# Editing an antibody against a DUF1805 protein

A helix-borne glutamate, ringed by antibody hydrogen bonds, marks the site in the starting model. It belongs to the target, a DUF1805 domain-containing protein from Planctomycetota, and the binder is an antibody Fv. All structures and outcomes here come from comparing predicted interfaces, not from measurement.

Target: MSQPLPRHTTRELSFENGTAIGISNRWNGGQYCSILTEAGIVGCGIYDLATATEFGQAIAIAKGTPEIPLVEPEDLFDAPIVGCTPRAEEIGVRPGMTGREAAELMLKAGP

Starting Fv: VH: QITLKESGPTLVKPTQTLTLTCTFSGFSLSTGIVYESWIRQPPGKALEWLASINKFDDKYNNPSLKSRLTVTKDTSKNQVVLTMTNMDPVDTATYYCARIDLGGRPYLYIDVWGQGTLVTVSS VL: DIQMTQSPSSLSTSVGDRVTITCRASQGISKYLAWYQQKPGKAPKLLIYAASTLQSGVASRFSGSGSGTDFTFTISSLQPEDVATYFCQQDYDVQFTFGQGTKLEIK

Computed backbone of the complex, before any changes:
């Protein structure tokens, strides 16, 4: 019998300003999801904004609730952004926006 | 030329629901990254943001008023509608619709204002 | 929400004088602050965005400075047509907020 493996799923997500990659990772006691674009990432709270800022990366993190946890990349669509890096701010991302709008702004900005 | 125009009642009784329509021309919510926002100003007082909506139907409401506010859009008619329930005399204000164009510059300042419409709430 | 505290609430001064108005944010907002001019019965007009960048078509006597929490708006030499109320707006958060305004008059 093989041992259980952690789960990783990936899929394309269609937005008006382009296509992003949605990921979901799950393991014993942990999980995270992200929307990946060439310009940056919309993710859950596992991302460290201080490190992302040091490397000049555009990252925005969203917050779920116990009722609506962030498990699949689509869960980020309506979740509010609670923090982002200076590079994400230059793209136009702001606290309070939805993850969908943050992703659209990153796709419009491009690489 | 970009224009925004507010329309709706100018007199509302307490407890009634206010419905205001913003009709715009010279741009479309279906292109670019544009917000339509509602902002009010009581006579002689500060501006207060009420609500915003974009083409993706993302809706942002002032949390102090959120249970009273509904914003919807009809992109084919170039219209956004604000509904505000349970009106009170303290809600007497000039109501503006406004545009924010993130596609132009990535900032949330207002680049175009409507003329505003005074709504009076009294018995 | 982010509260904007503007001072003074009113100011009366002479043509040619330097005018200074301040806004303080309740938390850091980087450079995401705009200044508006509003004349009676009219909608506001954008003067400055990004704390210090002059909007196209705005006279060079207007300027802005600051970042973080403390911001300053300046008219280098007051003109008669500058009589108005001036507002700051934070545009850091999508739930944007305004200062209460400064009414500027000429003595």
């Amino acid at each position: 019998m093989s041992q259980p493996l952690p789960r990783h799923t990936t899929r394309e997500l269609s937005f008006e300003n382009g296509t992003a990659i949605g990921i979901s990772n799950r393991w014993n006691g942990g999980q995270y999801c992200s929307i990946l674009t060439e310009a940056g990432i919309v993710g859950c709270g596992i991302y460290d904004l201080a490190t992302a800022t040091e490397f000049g990366q555009a990252i925005a993190i969203a917050k779920g609730t116990p009722e609506i946890p962030l498990v699949e990349p689509e869960d980020l669509f309506d979740a509010p952004i609670v923090g982002c890096t200076p590079r994400a701010e230059e793209i136009g991302v702001r606290p309070g926006m939805t993850g969908r709008e943050a992703a659209e702004l990153m796709l419009k900005a491009g690489p | 030329q970009i224009t925004l125009k507010e329309s709706g009642p100018t007199l509302v009784k307490p407890t009634q629901t206010l419905t205001l329509t913003c009709t715009f021309s010279g741009f479309s919510l279906s292109t670019g990254i544009v917000y339509e926002s509602w902002i009010r100003q009581p006579p002689g007082k500060a501006l207060e943001w009420l609500a915003s909506i974009n083409k993706f139907d993302d809706k942002y409401n002032n949390p102090s008023l959120k249970s009273r506010l509904t914003v919807t859009k009809d992109t084919s008619k170039n219209q956004v509608v604000l509904t505000m329930t349970n009106m009170d005399p303290v809600d007497t204000a000039t109501y503006y619709c406004a545009r924010i164009d993130l596609g132009g510059r990535p900032y949330l300042y207002i680049d175009v204002w409507g003329q505003g419409t005074l709504v009076t709430v009294s018995s | 929400d982010i509260q904007m505290t503007q001072s003074p609430s009113s100011l009366s001064t002479s043509v040619g004088d330097r005018v200074t108005i301040t806004c303080r944010a309740s938390q850091g907002i980087s450079k995401y602050l705009a200044w508006y001019q509003q004349k009676p019965g009219k909608a506001p007009k954008l003067l400055i965005y990004a704390a210090s960048t002059l909007q196209s078509g705005v006279a060079s006597r207007f300027s802005g400075s600051g970042s973080g929490t403390d911001f300053t708006f300046t008219i280098s030499s007051l003109q008669p047509e500058d009589v108005a109320t001036y507002f700051c707006q934070q545009d850091y958060d999508v739930q944007f907020t305004f200062g209460q305004g400064t009414k500027l008059e000429i003595k």

Numbering is sequential along each chain. H: and L: mark the antibody's heavy and light chains, and target residues have no prefix.

The glutamate is E101, and its partners are H:Y35, H:N54 and H:Y60. Nearby, H:I33 rests against L105 and K108, while CDR-H3 and the light chain meet the loop from R94 to M97. Each design is compared with the incumbent, the best so far.

## H:L29K and H:E36D

Together, H:L29K and H:E36D are predicted to boost binding. Neither position holds a steady target contact, before or after. Around them, H:I33 gains contact with E101 and H:Y35 with M97, while H:K55 stops packing against E16 and H:Y60 loses M97 and its hydrogen bond to the T98 backbone. CDR-H1 may be settling differently, but the contacts offer no clear explanation. Both edits carry forward.

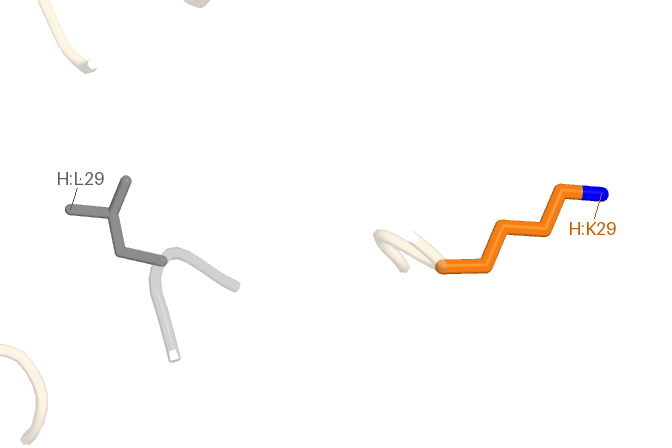
H:L29K, with the old binder laid onto the new pose, the old side chain gray and the new one orange; target residues, blue in close-ups, are too distant to appear. Here and below, any dashes link polar atoms that lie close in one sampled model; the discussion ignores those that don't recur across predictions.

## H:P106W

H:P106W is predicted to diminish binding sharply. The proline's backbone hydrogen-bonds to R94, whereas the tryptophan design cannot be placed reliably. Proline may hold CDR-H3 in shape for that bond, or the indole may simply be too large. Proline stays.

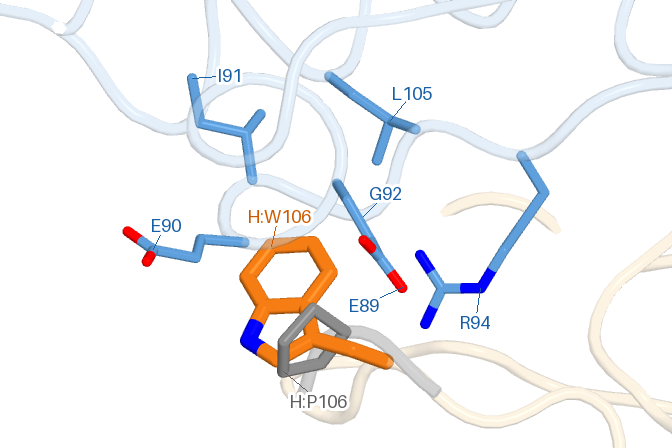
H:P106W beside target residues E89 to G92, R94 and L105.

## H:I33L and H:D36E

H:I33L with the reversion H:D36E is predicted to be tolerated, leaving the design about level with the incumbent. Leucine lies against E101 and L105 just as isoleucine does, suggesting that either aliphatic shape fits. H:E36 makes no steady contact, and H:Y60 regains its bond to the T98 backbone. Neither edit is kept.

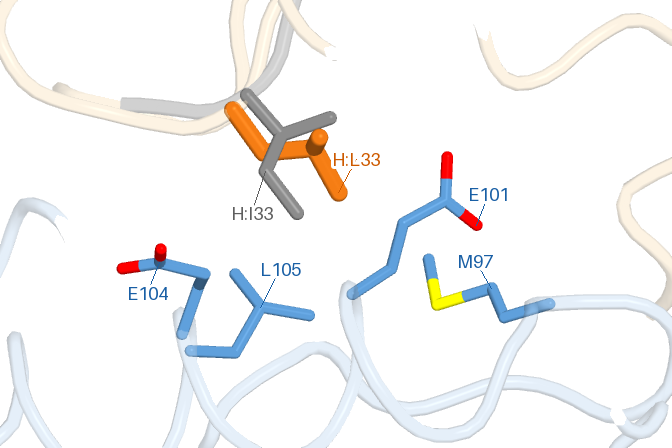
H:I33L with target residues M97, E101, E104 and L105.

## H:I33R and H:L108W

The design with H:I33R and H:L108W comes out far behind in the prediction. In the incumbent, H:I33 touches E101 and L105, and H:L108 leans on R94; with both enlarged, no dependable pose emerges. Arginine could in principle pair with E101, but it also brings charge toward L105 and K108, while tryptophan may crowd R94. Either could be responsible, and both are dropped.

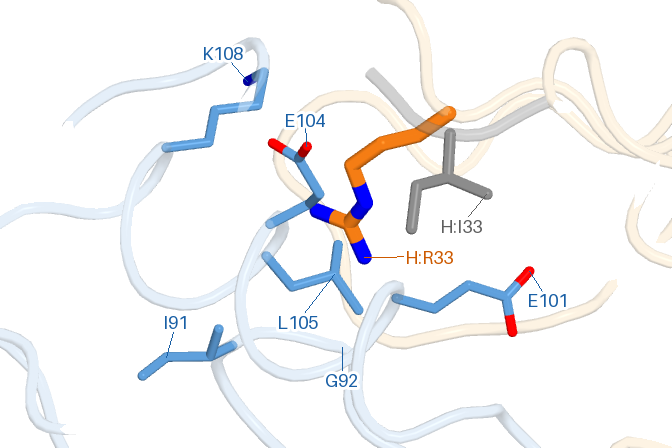
H:I33R laid onto the incumbent's pose, near target residues including E101, L105 and K108.

## L:Y32H and L:V94H

Combining L:Y32H and L:V94H is predicted to be severely damaging. L:Y32 normally lies against E89 and R94, while L:V94 covers G96 and M97 and shares a backbone hydrogen bond with P95. The double histidine design has no trustworthy placement. A polar imidazole may replace either packing surface poorly, though the two effects cannot be separated. The incumbent stands.

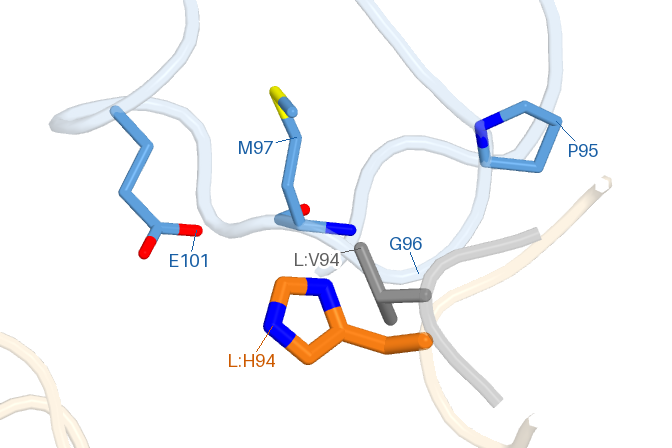
L:V94H with target residues P95, G96, M97 and E101.

## H:I33G

On its own, H:I33G is expected to reduce affinity greatly. Glycine removes the side chain that meets E101 and L105, and the pose becomes uncertain. I infer that this spot needs hydrophobic bulk, although glycine could also loosen CDR-H1. The edit is discarded.

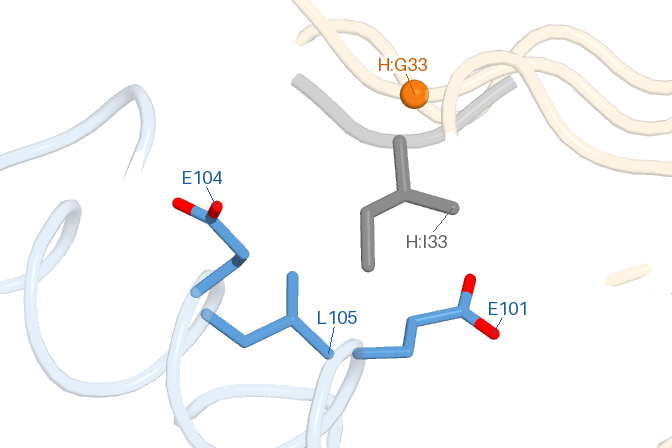
H:I33G opposite target residues E101, E104 and L105.

## H:Y109V

H:Y109V leaves predicted binding essentially unchanged. Neither side chain at this CDR-H3 position steadily touches the target, which probably explains the tolerance. Elsewhere, L:D91 gains a salt bridge to R94 and H:L108 reaches M97, while L:D93 loses P95. The incumbent keeps its tyrosine.

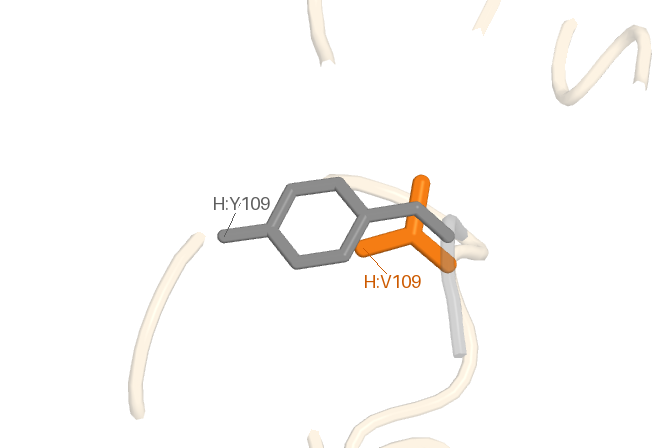
H:Y109V, with no target residue near enough to draw.

## H:F56I and L:Y32R

H:F56I paired with L:Y32R is predicted to diminish binding steeply. Two aromatic contacts go at once, H:F56 against R100 and E104 and L:Y32 against E89 and R94, and no convincing complex results. Flat rings may suit the long stems of these charged residues, and arginine could be repelled by R94. Neither edit can be singled out, and neither is kept.

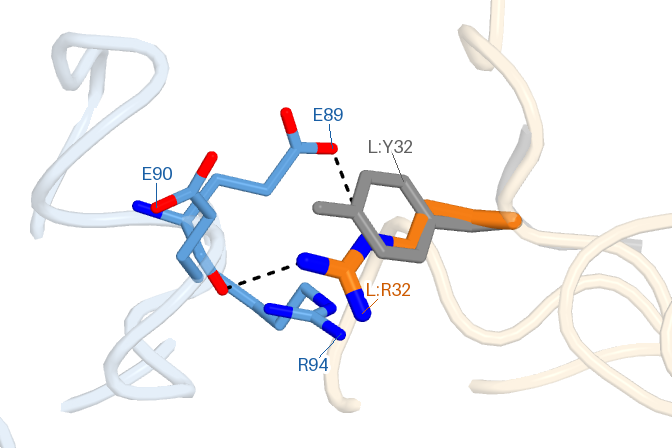
L:Y32R beside target residues E89, E90 and R94.

## H:I33E and L:Y92L

H:I33E with L:Y92L comes out far behind in the prediction. The incumbent packs H:I33 against E101 and L105 and L:Y92 against P95; the new design's placement is unresolved. A carboxylate beside E101 and E104 is plausibly repelled, but losing the ring against P95 may also matter. Both edits are set aside.

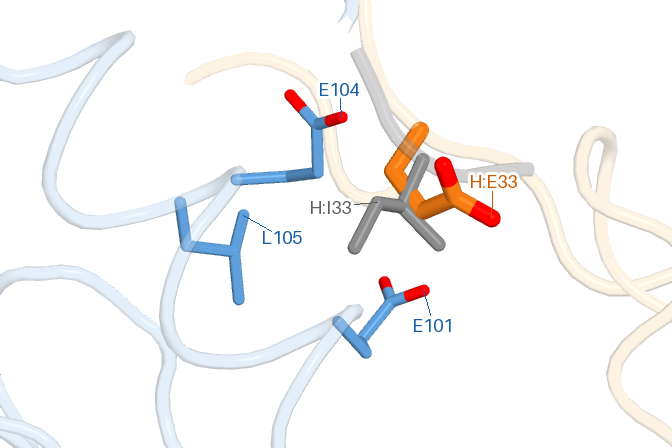
H:I33E with target residues E101, E104 and L105.

## H:Y60F

H:Y60F is expected to enhance affinity. Removing the hydroxyl from this CDR-H2 residue costs a hydrogen bond to E101, but the ring keeps T98 and picks up M97, which H:Y35 releases. L:Y32 also gains a hydrogen bond to R94. Since E101 retains two other partners, the third may have been worth less than a more hydrophobic surface by the methionine. This design becomes the incumbent.

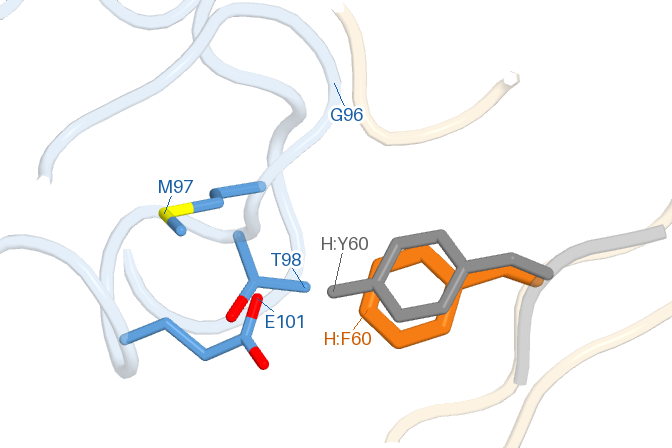
H:Y60F with target residues G96, M97, T98 and E101.

## H:Y35N and H:F56R

Together, H:Y35N and H:F56R are predicted to be highly damaging. H:Y35 both contacts and hydrogen-bonds to E101, and H:F56 sits among E16, R100 and E104. Their replacements yield no reliable pose. Asparagine may be too short to reach E101, and arginine may conflict with R100 despite the nearby acids. The incumbent is unchanged.

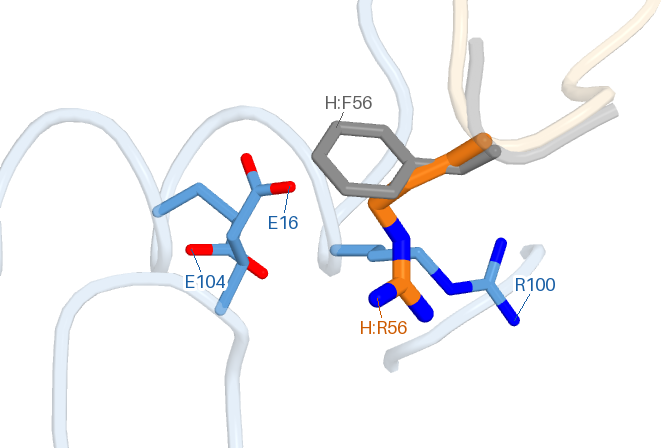
H:F56R laid onto the incumbent's pose, with target residues E16, R100 and E104.

## H:I33V and L:D93T

H:I33V with L:D93T is predicted to be advantageous. Valine preserves the packing against E101 and L105, while threonine only grazes R94 and P95, where aspartate rested against P95. H:T31 now touches E16 and hydrogen-bonds to N17, and the H:G32 backbone bonds to E16. In exchange, the H:T31 backbone loses its bond to K108, and L:Y32 its bonds to E89 and R94. The smaller valine may let CDR-H1 shift, but the credit belongs to the pair. Both carry forward.

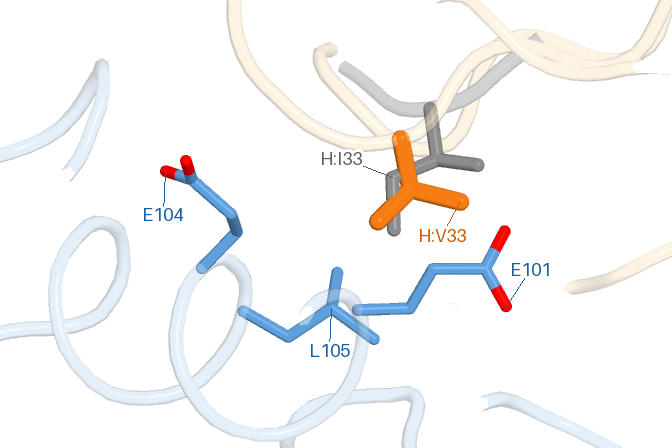
H:I33V facing target residues E101, E104 and L105.

## H:Y35R and L:V94I

H:Y35R plus L:V94I is expected to reduce affinity substantially. Arginine trades tyrosine's packing and hydrogen bond with E101 for a salt bridge to it and a bond to the G96 backbone. Isoleucine keeps valine's contacts. However, H:T31 and H:G32 lose their hold on E16 and N17, so the salt bridge may not repay the lost ring and loop contacts. A cost from isoleucine remains possible, and neither edit is kept.

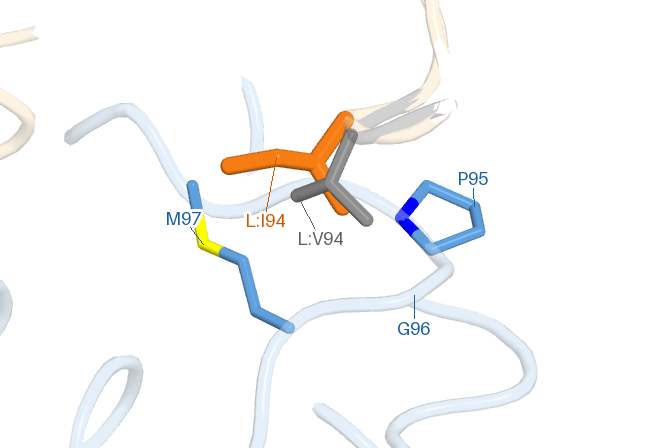
L:V94I against target residues P95, G96 and M97.

## H:G104P and L:T53N

H:G104P with L:T53N comes out about even in the prediction. Neither position, in CDR-H3 and CDR-L2 respectively, engages the target steadily before or after. The H:G103 backbone gains a bond to K108, and H:T31 exchanges its contacts for a backbone bond to N17, with no evident net benefit. The incumbent stays.

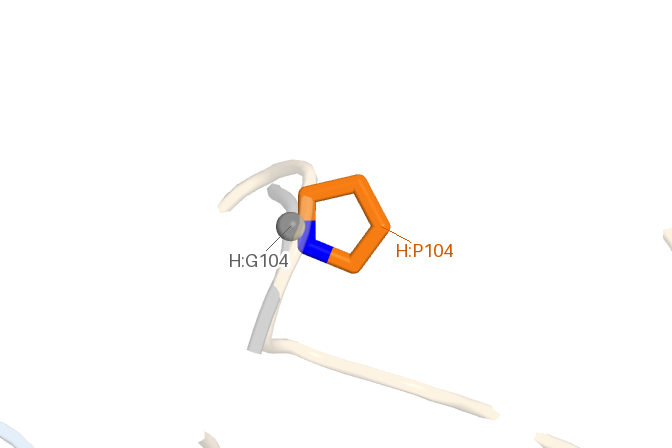
H:G104P, with no target residue within drawing distance.

## What the predictions favor

The best design carries H:L29K, H:I33V, H:E36D, H:Y60F and L:D93T. It comes out far ahead of the start in the prediction, with a confidently modelled interface.

Final Fv: VH: QITLKESGPTLVKPTQTLTLTCTFSGFSKSTGVVYDSWIRQPPGKALEWLASINKFDDKFNNPSLKSRLTVTKDTSKNQVVLTMTNMDPVDTATYYCARIDLGGRPYLYIDVWGQGTLVTVSS VL: DIQMTQSPSSLSTSVGDRVTITCRASQGISKYLAWYQQKPGKAPKLLIYAASTLQSGVASRFSGSGSGTDFTFTISSLQPEDVATYFCQQDYTVQFTFGQGTKLEIK

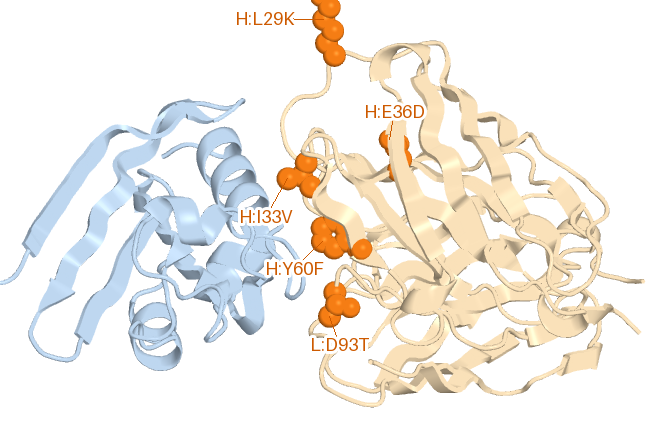
The final complex, with the target pale blue, the binder pale orange and side chains that differ from the start as orange spheres.

Along the E101 helix, the predictions favor a modest aliphatic side chain at H:33, with H:Y35 and H:N54 supplying hydrogen bonds. Against T98, they prefer phenylalanine to tyrosine at H:60. By R94, they favor proline over tryptophan at H:106.

They also support keeping rings at H:35, H:56, L:32 and L:92 and compact aliphatic residues at H:108 and L:94, although these were edited only in pairs. The salt bridges from H:K55 to E16 and H:D58 to R100 are present but untested.

The changes to avoid, on these predictions, are glycine at H:33 and, less certainly, charge there, extra bulk at H:108 and arginine in place of a contacting ring. For all its charge, this surface appears to reward well-fitted packing more than added ion pairs.